Client: How does a binder grip a surface where greasy side chains lie among charged ones? My target is a bacterial metalloregulator, an ArsR/SmtB family transcription factor.

Target sequence: MDIDEGHGSRNADKGKASPIAGELEREDVVRRTAELFGVLSDPTRLKIINVLSRAELCVGDIAKTVGASDSAVSHQLRVLRNMKVVEHRREGKMALYSLRDKHIKRILEQGLGHVQE

Starting nanobody, numbered sequentially along the chain: DVQLQESGGGSVQAGGSLTLSCTASGLTNGPYIYGWYRQAPGKERELIATIIVESTINYKDSVQGRFIITRDNTGDNTKSTVTLQMNRLKPEDTAVYYCNTRRVSTFESTWGQGTRVTVSS

Structure prediction before any mutation:
Amino acid sequence: MDIDEGHGSRNADKGKASPIAGELEREDVVRRTAELFGVLSDPTRLKIINVLSRAELCVGDIAKTVGASDSAVSHQLRVLRNMKVVEHRREGKMALYSLRDKHIKRILEQGLGHVQE
Amino acid sequence: DVQLQESGGGSVQAGGSLTLSCTASGLTNGPYIYGWYRQAPGKERELIATIIVESTINYKDSVQGRFIITRDNTGDNTKSTVTLQMNRLKPEDTAVYYCNTRRVSTFESTWGQGTRVTVSS
Repeated sequence: MDIDEGHGSRNADKGKASPIAGELEREDVVRRTAELFGVLSDPTRLKIINVLSRAELCVGDIAKTVGASDSAVSHQLRVLRNMKVVEHRREGKMALYSLRDKHIKRILEQGLGHVQE
Repeated sequence: DVQLQESGGGSVQAGGSLTLSCTASGLTNGPYIYGWYRQAPGKERELIATIIVESTINYKDSVQGRFIITRDNTGDNTKSTVTLQMNRLKPEDTAVYYCNTRRVSTFESTWGQGTRVTVSS
């Protein structure tokens, strides 16, 4: 591992990372991808993602729809937001949740397609 | 098994209105997410209106204010009719319109056969 302290990478070889730095970046992508699938491995979180793939909803409406308590859904939304799976916006006093981007929706649909074949 | 039958499509001049109807049967314990999708020639199918739990409704921006989704509230839990009132139609609304149900608990989706809407200028 190249541990040249903090100053070499800014000044080294304009625009090109070392082979070690490039390998670490690829390993980090693998790790973050694994973490995403870990977050998606829970049936309750999948139900929340399923609903949010079709609508923007507040915690209470998500809870009614998936059949869970407001507090359980709120905790799951915190997990999903920390992993950048969902986002929210304020509308008056309500937070309205939605999927962050089309990638999560596509992952869900591909997974559902696979297990239903 | 859930079965869907769409109706109400046809040809209309720009500025006109059409009402699409989707009759769902064979429904079981819910809840279900009901939606209208459309697919224009050469384009991907897109979700344009959703109704979930009694009255939670979402619209795609391009139809907001012109289209109205409603669902009847009958005493027969095995059936439901979902309606899409389409007003001030534009040529770009020309597409095959599909009704969809998705069961929340199992993620099972059922599609109708589609109903064609043509809006001429």

Consultant: It has to cover nonpolar patches without stranding polar groups away from water. This largely helical site mixes the target's L46, V51, L57, V66 and L112 with its charged K47, R54, D61 and K64. All structures and binding effects here are computed, not measured.

Client: The first step is R102L+F107L+E108R, in the binder's CDR3. What happens?

Consultant: It is predicted to bind far better and becomes the best design so far. Binder R102 hydrogen-bonds to target N50 and pairs with target E109, but sits near the like charge of target R54. L102 simply rests against N50 and R54, plausibly relieving repulsion. Binder L107 keeps F107's contacts with target L46, K47, N50 and L112, losing L108, while the new R108 only grazes target Q116. Binder Y37 loses its hydrogen bond to R54. No single edit can be credited.

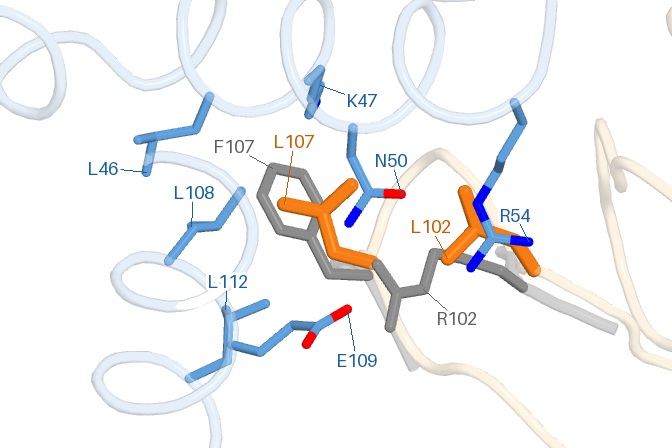
R102L and F107L near target L46, N50, R54 and L112, with old side chains gray, new ones orange and target residues blue. Each close-up shows one of several predicted models, with close polar atoms joined by dashes; only those that persist from model to model count as bonds in the text.

Client: What about E54Q, in CDR2?

Consultant: Predicted binding is about the same, so binder E54 stays. Neither side chain makes a steady target contact, which probably explains why removing the charge matters little.

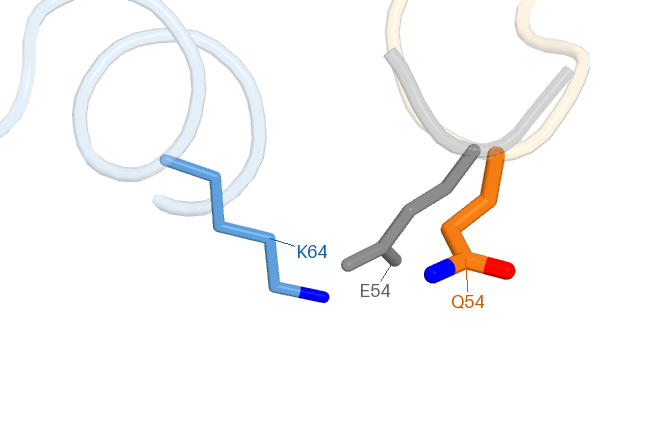
E54Q with target K64.

Client: And N100W, in CDR3?

Consultant: The modelled interaction gets weaker. Binder N100 hydrogen-bonds to target R54, whereas tryptophan only leans on it. Binder Y37 regains its bond, but binder I33 and T50 lose their packing against R54, and L102 loses target N50. The large ring seems to disrupt the arginine's surroundings.

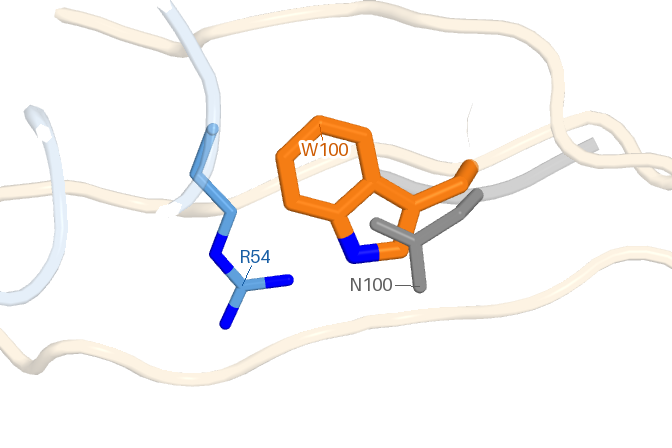
N100W beside target R54.

Client: How does T56H fare, in CDR2?

Consultant: It ranks about level, and threonine stays. Histidine preserves the contact with target L57 and the hydrogen bond to target D61, adding a bond to the backbone of target E56. That addition may only repay the cost of shedding water.

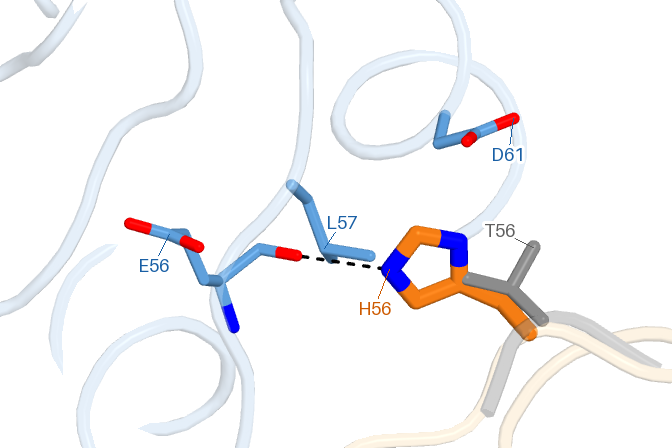
T56H with target E56, L57 and D61.

Client: What does L107V do, back in CDR3?

Consultant: It is expected to reduce affinity. Binder L107 spans target L46, K47, N50 and L112, while valine touches only N50 and L112. It appears too short to cover the patch.

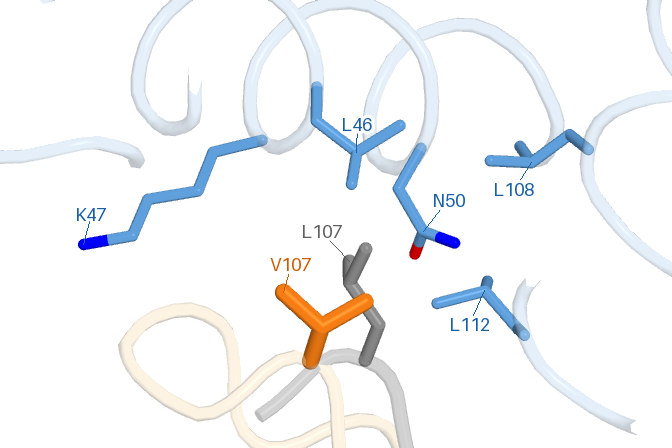
L107V near target L46, K47, N50 and L112.

Client: What follows from L102Y?

Consultant: That design is predicted to bind far worse. Tyrosine lies against target N50 and R54 just as leucine does, although binder L107 loses target N50. Its hydroxyl gains no hydrogen bond to the target and may be poorly accommodated, but the contacts hardly explain so large a drop.

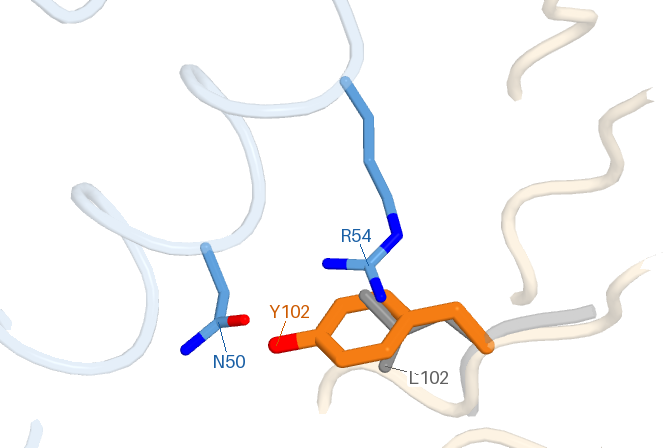
L102Y beside target N50 and R54.

Client: And V104Y, in the same loop?

Consultant: It ranks far lower. Binder V104 nestles against target V51, T65 and V66. Tyrosine keeps these, reaches target K47 and hydrogen-bonds to its backbone. However, binder T50 loses its bond to the target R54 backbone, and L102 loses target N50. I infer that the ring is too bulky and shifts the binder.

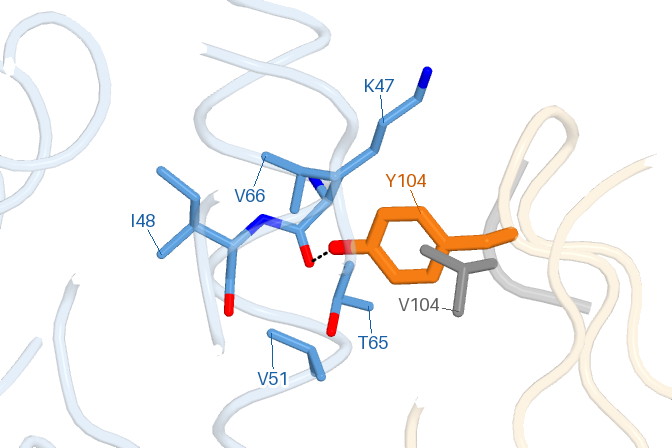
V104Y among target K47, V51, T65 and V66.

Client: How about L102F?

Consultant: Predicted affinity is essentially unchanged, so leucine stays. Phenylalanine also meets target N50 and R54, though binder T50 loses its packing on R54 and L107 loses target L46. Since a ring is tolerated, tyrosine's hydroxyl becomes the likelier cause of its penalty.

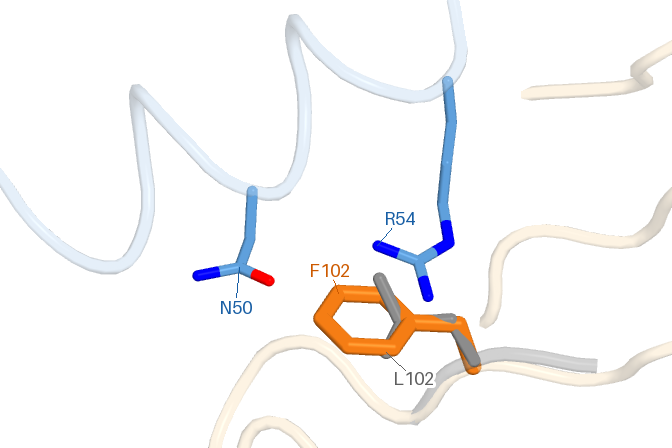
L102F beside target N50 and R54.

Client: What comes of T50N, in the binder's CDR2?

Consultant: It is predicted to impair binding. Asparagine retains the hydrogen bond to the target R54 backbone, but not threonine's packing against that residue. Binder V53 gains target K64, yet binder T56 loses target L57, N58 loses its bond to the target E56 backbone, and L102 loses target N50. Threonine's methyl group may help seat the loop.

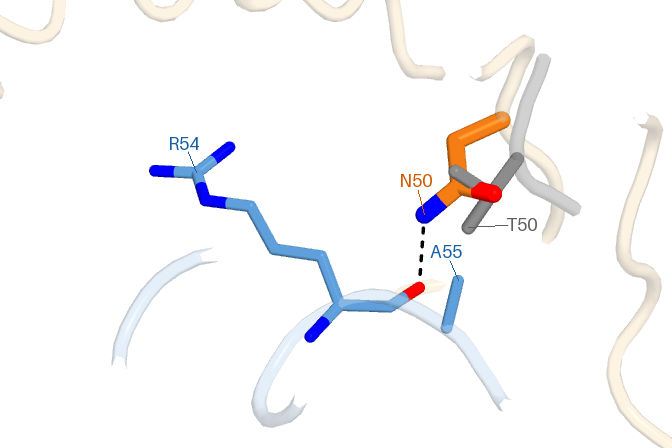
T50N with target R54 and A55.

Client: And I52M+E54D+N58K, all in CDR2?

Consultant: The modelled interaction gets much weaker. Binder M52 keeps target A55 and L57 but loses isoleucine's contact with T65. Binder D54 sits near the like charge of target D61, and K58 touches A55 without asparagine's bond to the E56 backbone. Binder I33, T50 and T56 also lose packing. Any of these edits could be responsible.

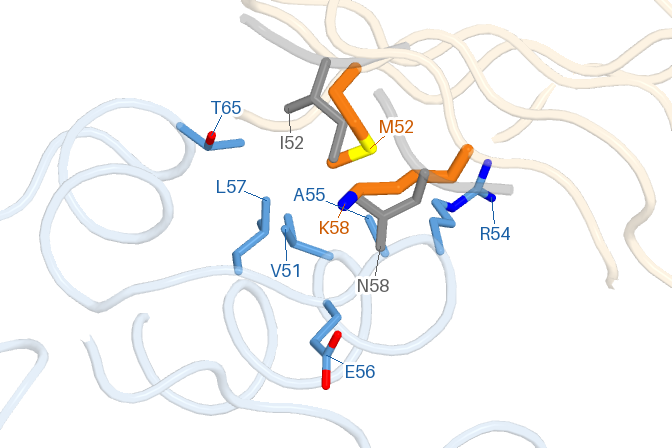
I52M and N58K near target A55, E56, L57 and T65.

Client: What about L102F+S105F+S109G, in CDR3?

Consultant: The combination ranks lower. Binder F102 keeps target N50 and R54, F105 trades serine's faint contact with target K47 for packing against V66, and G109 gives up a glancing contact with R54. L102F alone is neutral, so suspicion falls on the serine edits or their interplay with it.

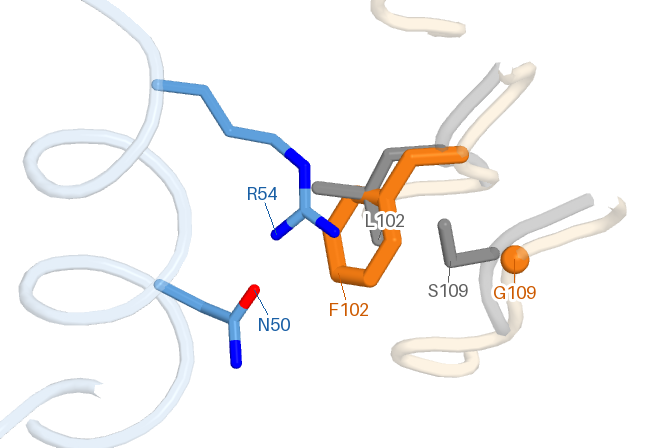
L102F and S109G with target N50 and R54.

Client: How does I52F turn out?

Consultant: It is expected to reduce affinity. Phenylalanine keeps target A55 and L57 and reaches V51 and R54, but loses T65, while binder T50 no longer packs against R54. The ring may intrude on its neighbour's space, where branched isoleucine fits.

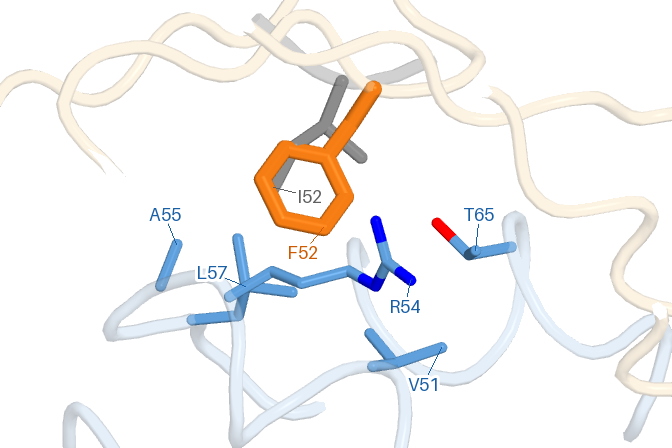
I52F among target V51, R54, A55, L57 and T65.

Client: And E54Q+L107E+S109W?

Consultant: It ranks far lower, and the prediction cannot place the binder reliably, so the new contacts are unknown. E54Q alone changes little. Putting a charge where binder L107 covers target L46 and L112 could be costly, as could tryptophan where binder S109 brushes target R54, but the effects cannot be separated.

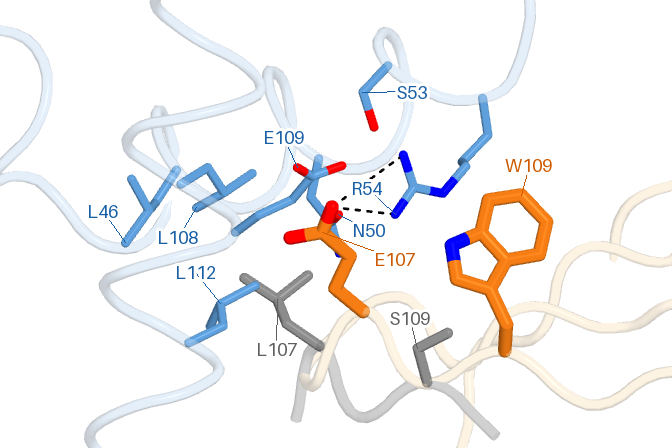
L107E and S109W with target L46, N50, R54 and L112.

Client: What does I33V do, in CDR1?

Consultant: It is predicted to improve binding, giving a new best design so far. Binder I33 touches target V51 and R54, and valine keeps only R54. Trimming a carbon might ease crowding, though the contacts alone don't explain the gain.

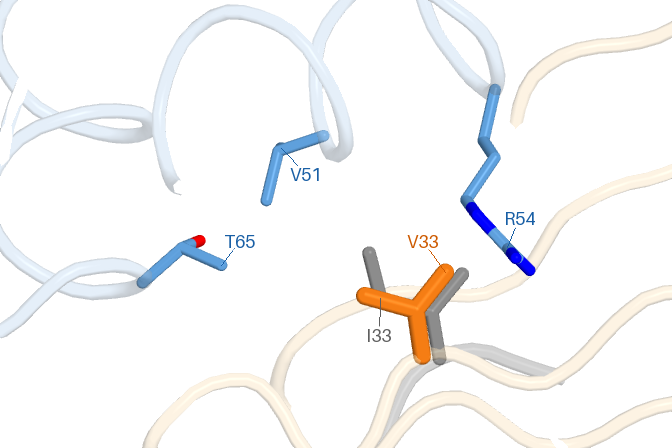
I33V near target V51, R54 and T65.

Client: With that in place, what about N58S?

Consultant: The modelled interaction barely changes, and asparagine stays. Serine still touches target A55 but loses target E56, including the backbone hydrogen bond. Elsewhere, a salt bridge appears between binder E44 and target R106. It may compensate, or the lost bond may be worth little.

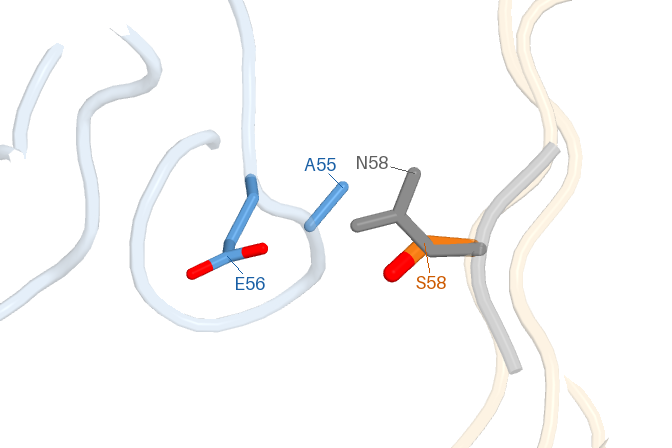
N58S with target A55 and E56.

Client: And V53L, in CDR2?

Consultant: It is expected to enhance affinity and is carried forward. Binder V53 rests on target T65, whereas leucine reaches target D61 and K64. Its extra length probably lets it lie along the carbon portions of those charged side chains.

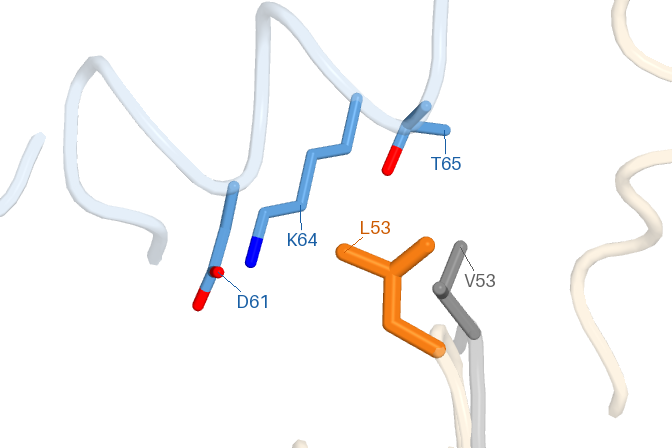
V53L near target D61, K64 and T65.

Client: Which design is best overall?

Consultant: The one carrying I33V+V53L+R102L+F107L+E108R. It is predicted to bind far better than the start, with a confidently modelled interface.

Final sequence: DVQLQESGGGSVQAGGSLTLSCTASGLTNGPYVYGWYRQAPGKERELIATIILESTINYKDSVQGRFIITRDNTGDNTKSTVTLQMNRLKPEDTAVYYCNTLRVSTLRSTWGQGTRVTVSS

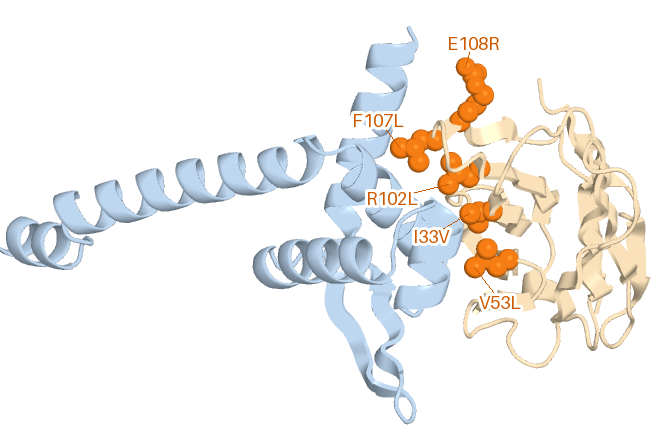
The final complex, with the target pale blue, the binder pale orange and side chains that differ from the start as orange spheres.

Client: So what does this target want from a binder?

Consultant: The predictions favor a close, uncharged surround for target R54. Binder Y37, T50 and N100 hydrogen-bond to it, T50 through the target backbone, while V33, L47 and L102 pack around it. Position 102 suits leucine or phenylalanine.

On either side, they favor aliphatic side chains of the proper length. Binder L107 covers target L46 and L112, compact V104 fits against target V51, T65 and V66, I52 meets target L57 and T65, and L53 reaches target D61 and K64. Binder position 56 bonds to D61 as threonine or histidine, and positions 54 and 58 tolerate some polar swaps.

They disfavor tryptophan at binder position 100, tyrosine at 102 or 104, phenylalanine at 52, asparagine at 50 and valine at 107. More tentatively, since the evidence comes from combined edits, avoid like charges near target R54 or D61 and a charge at binder position 107. An added contact is no guarantee of better predicted binding, especially when it displaces a neighbour.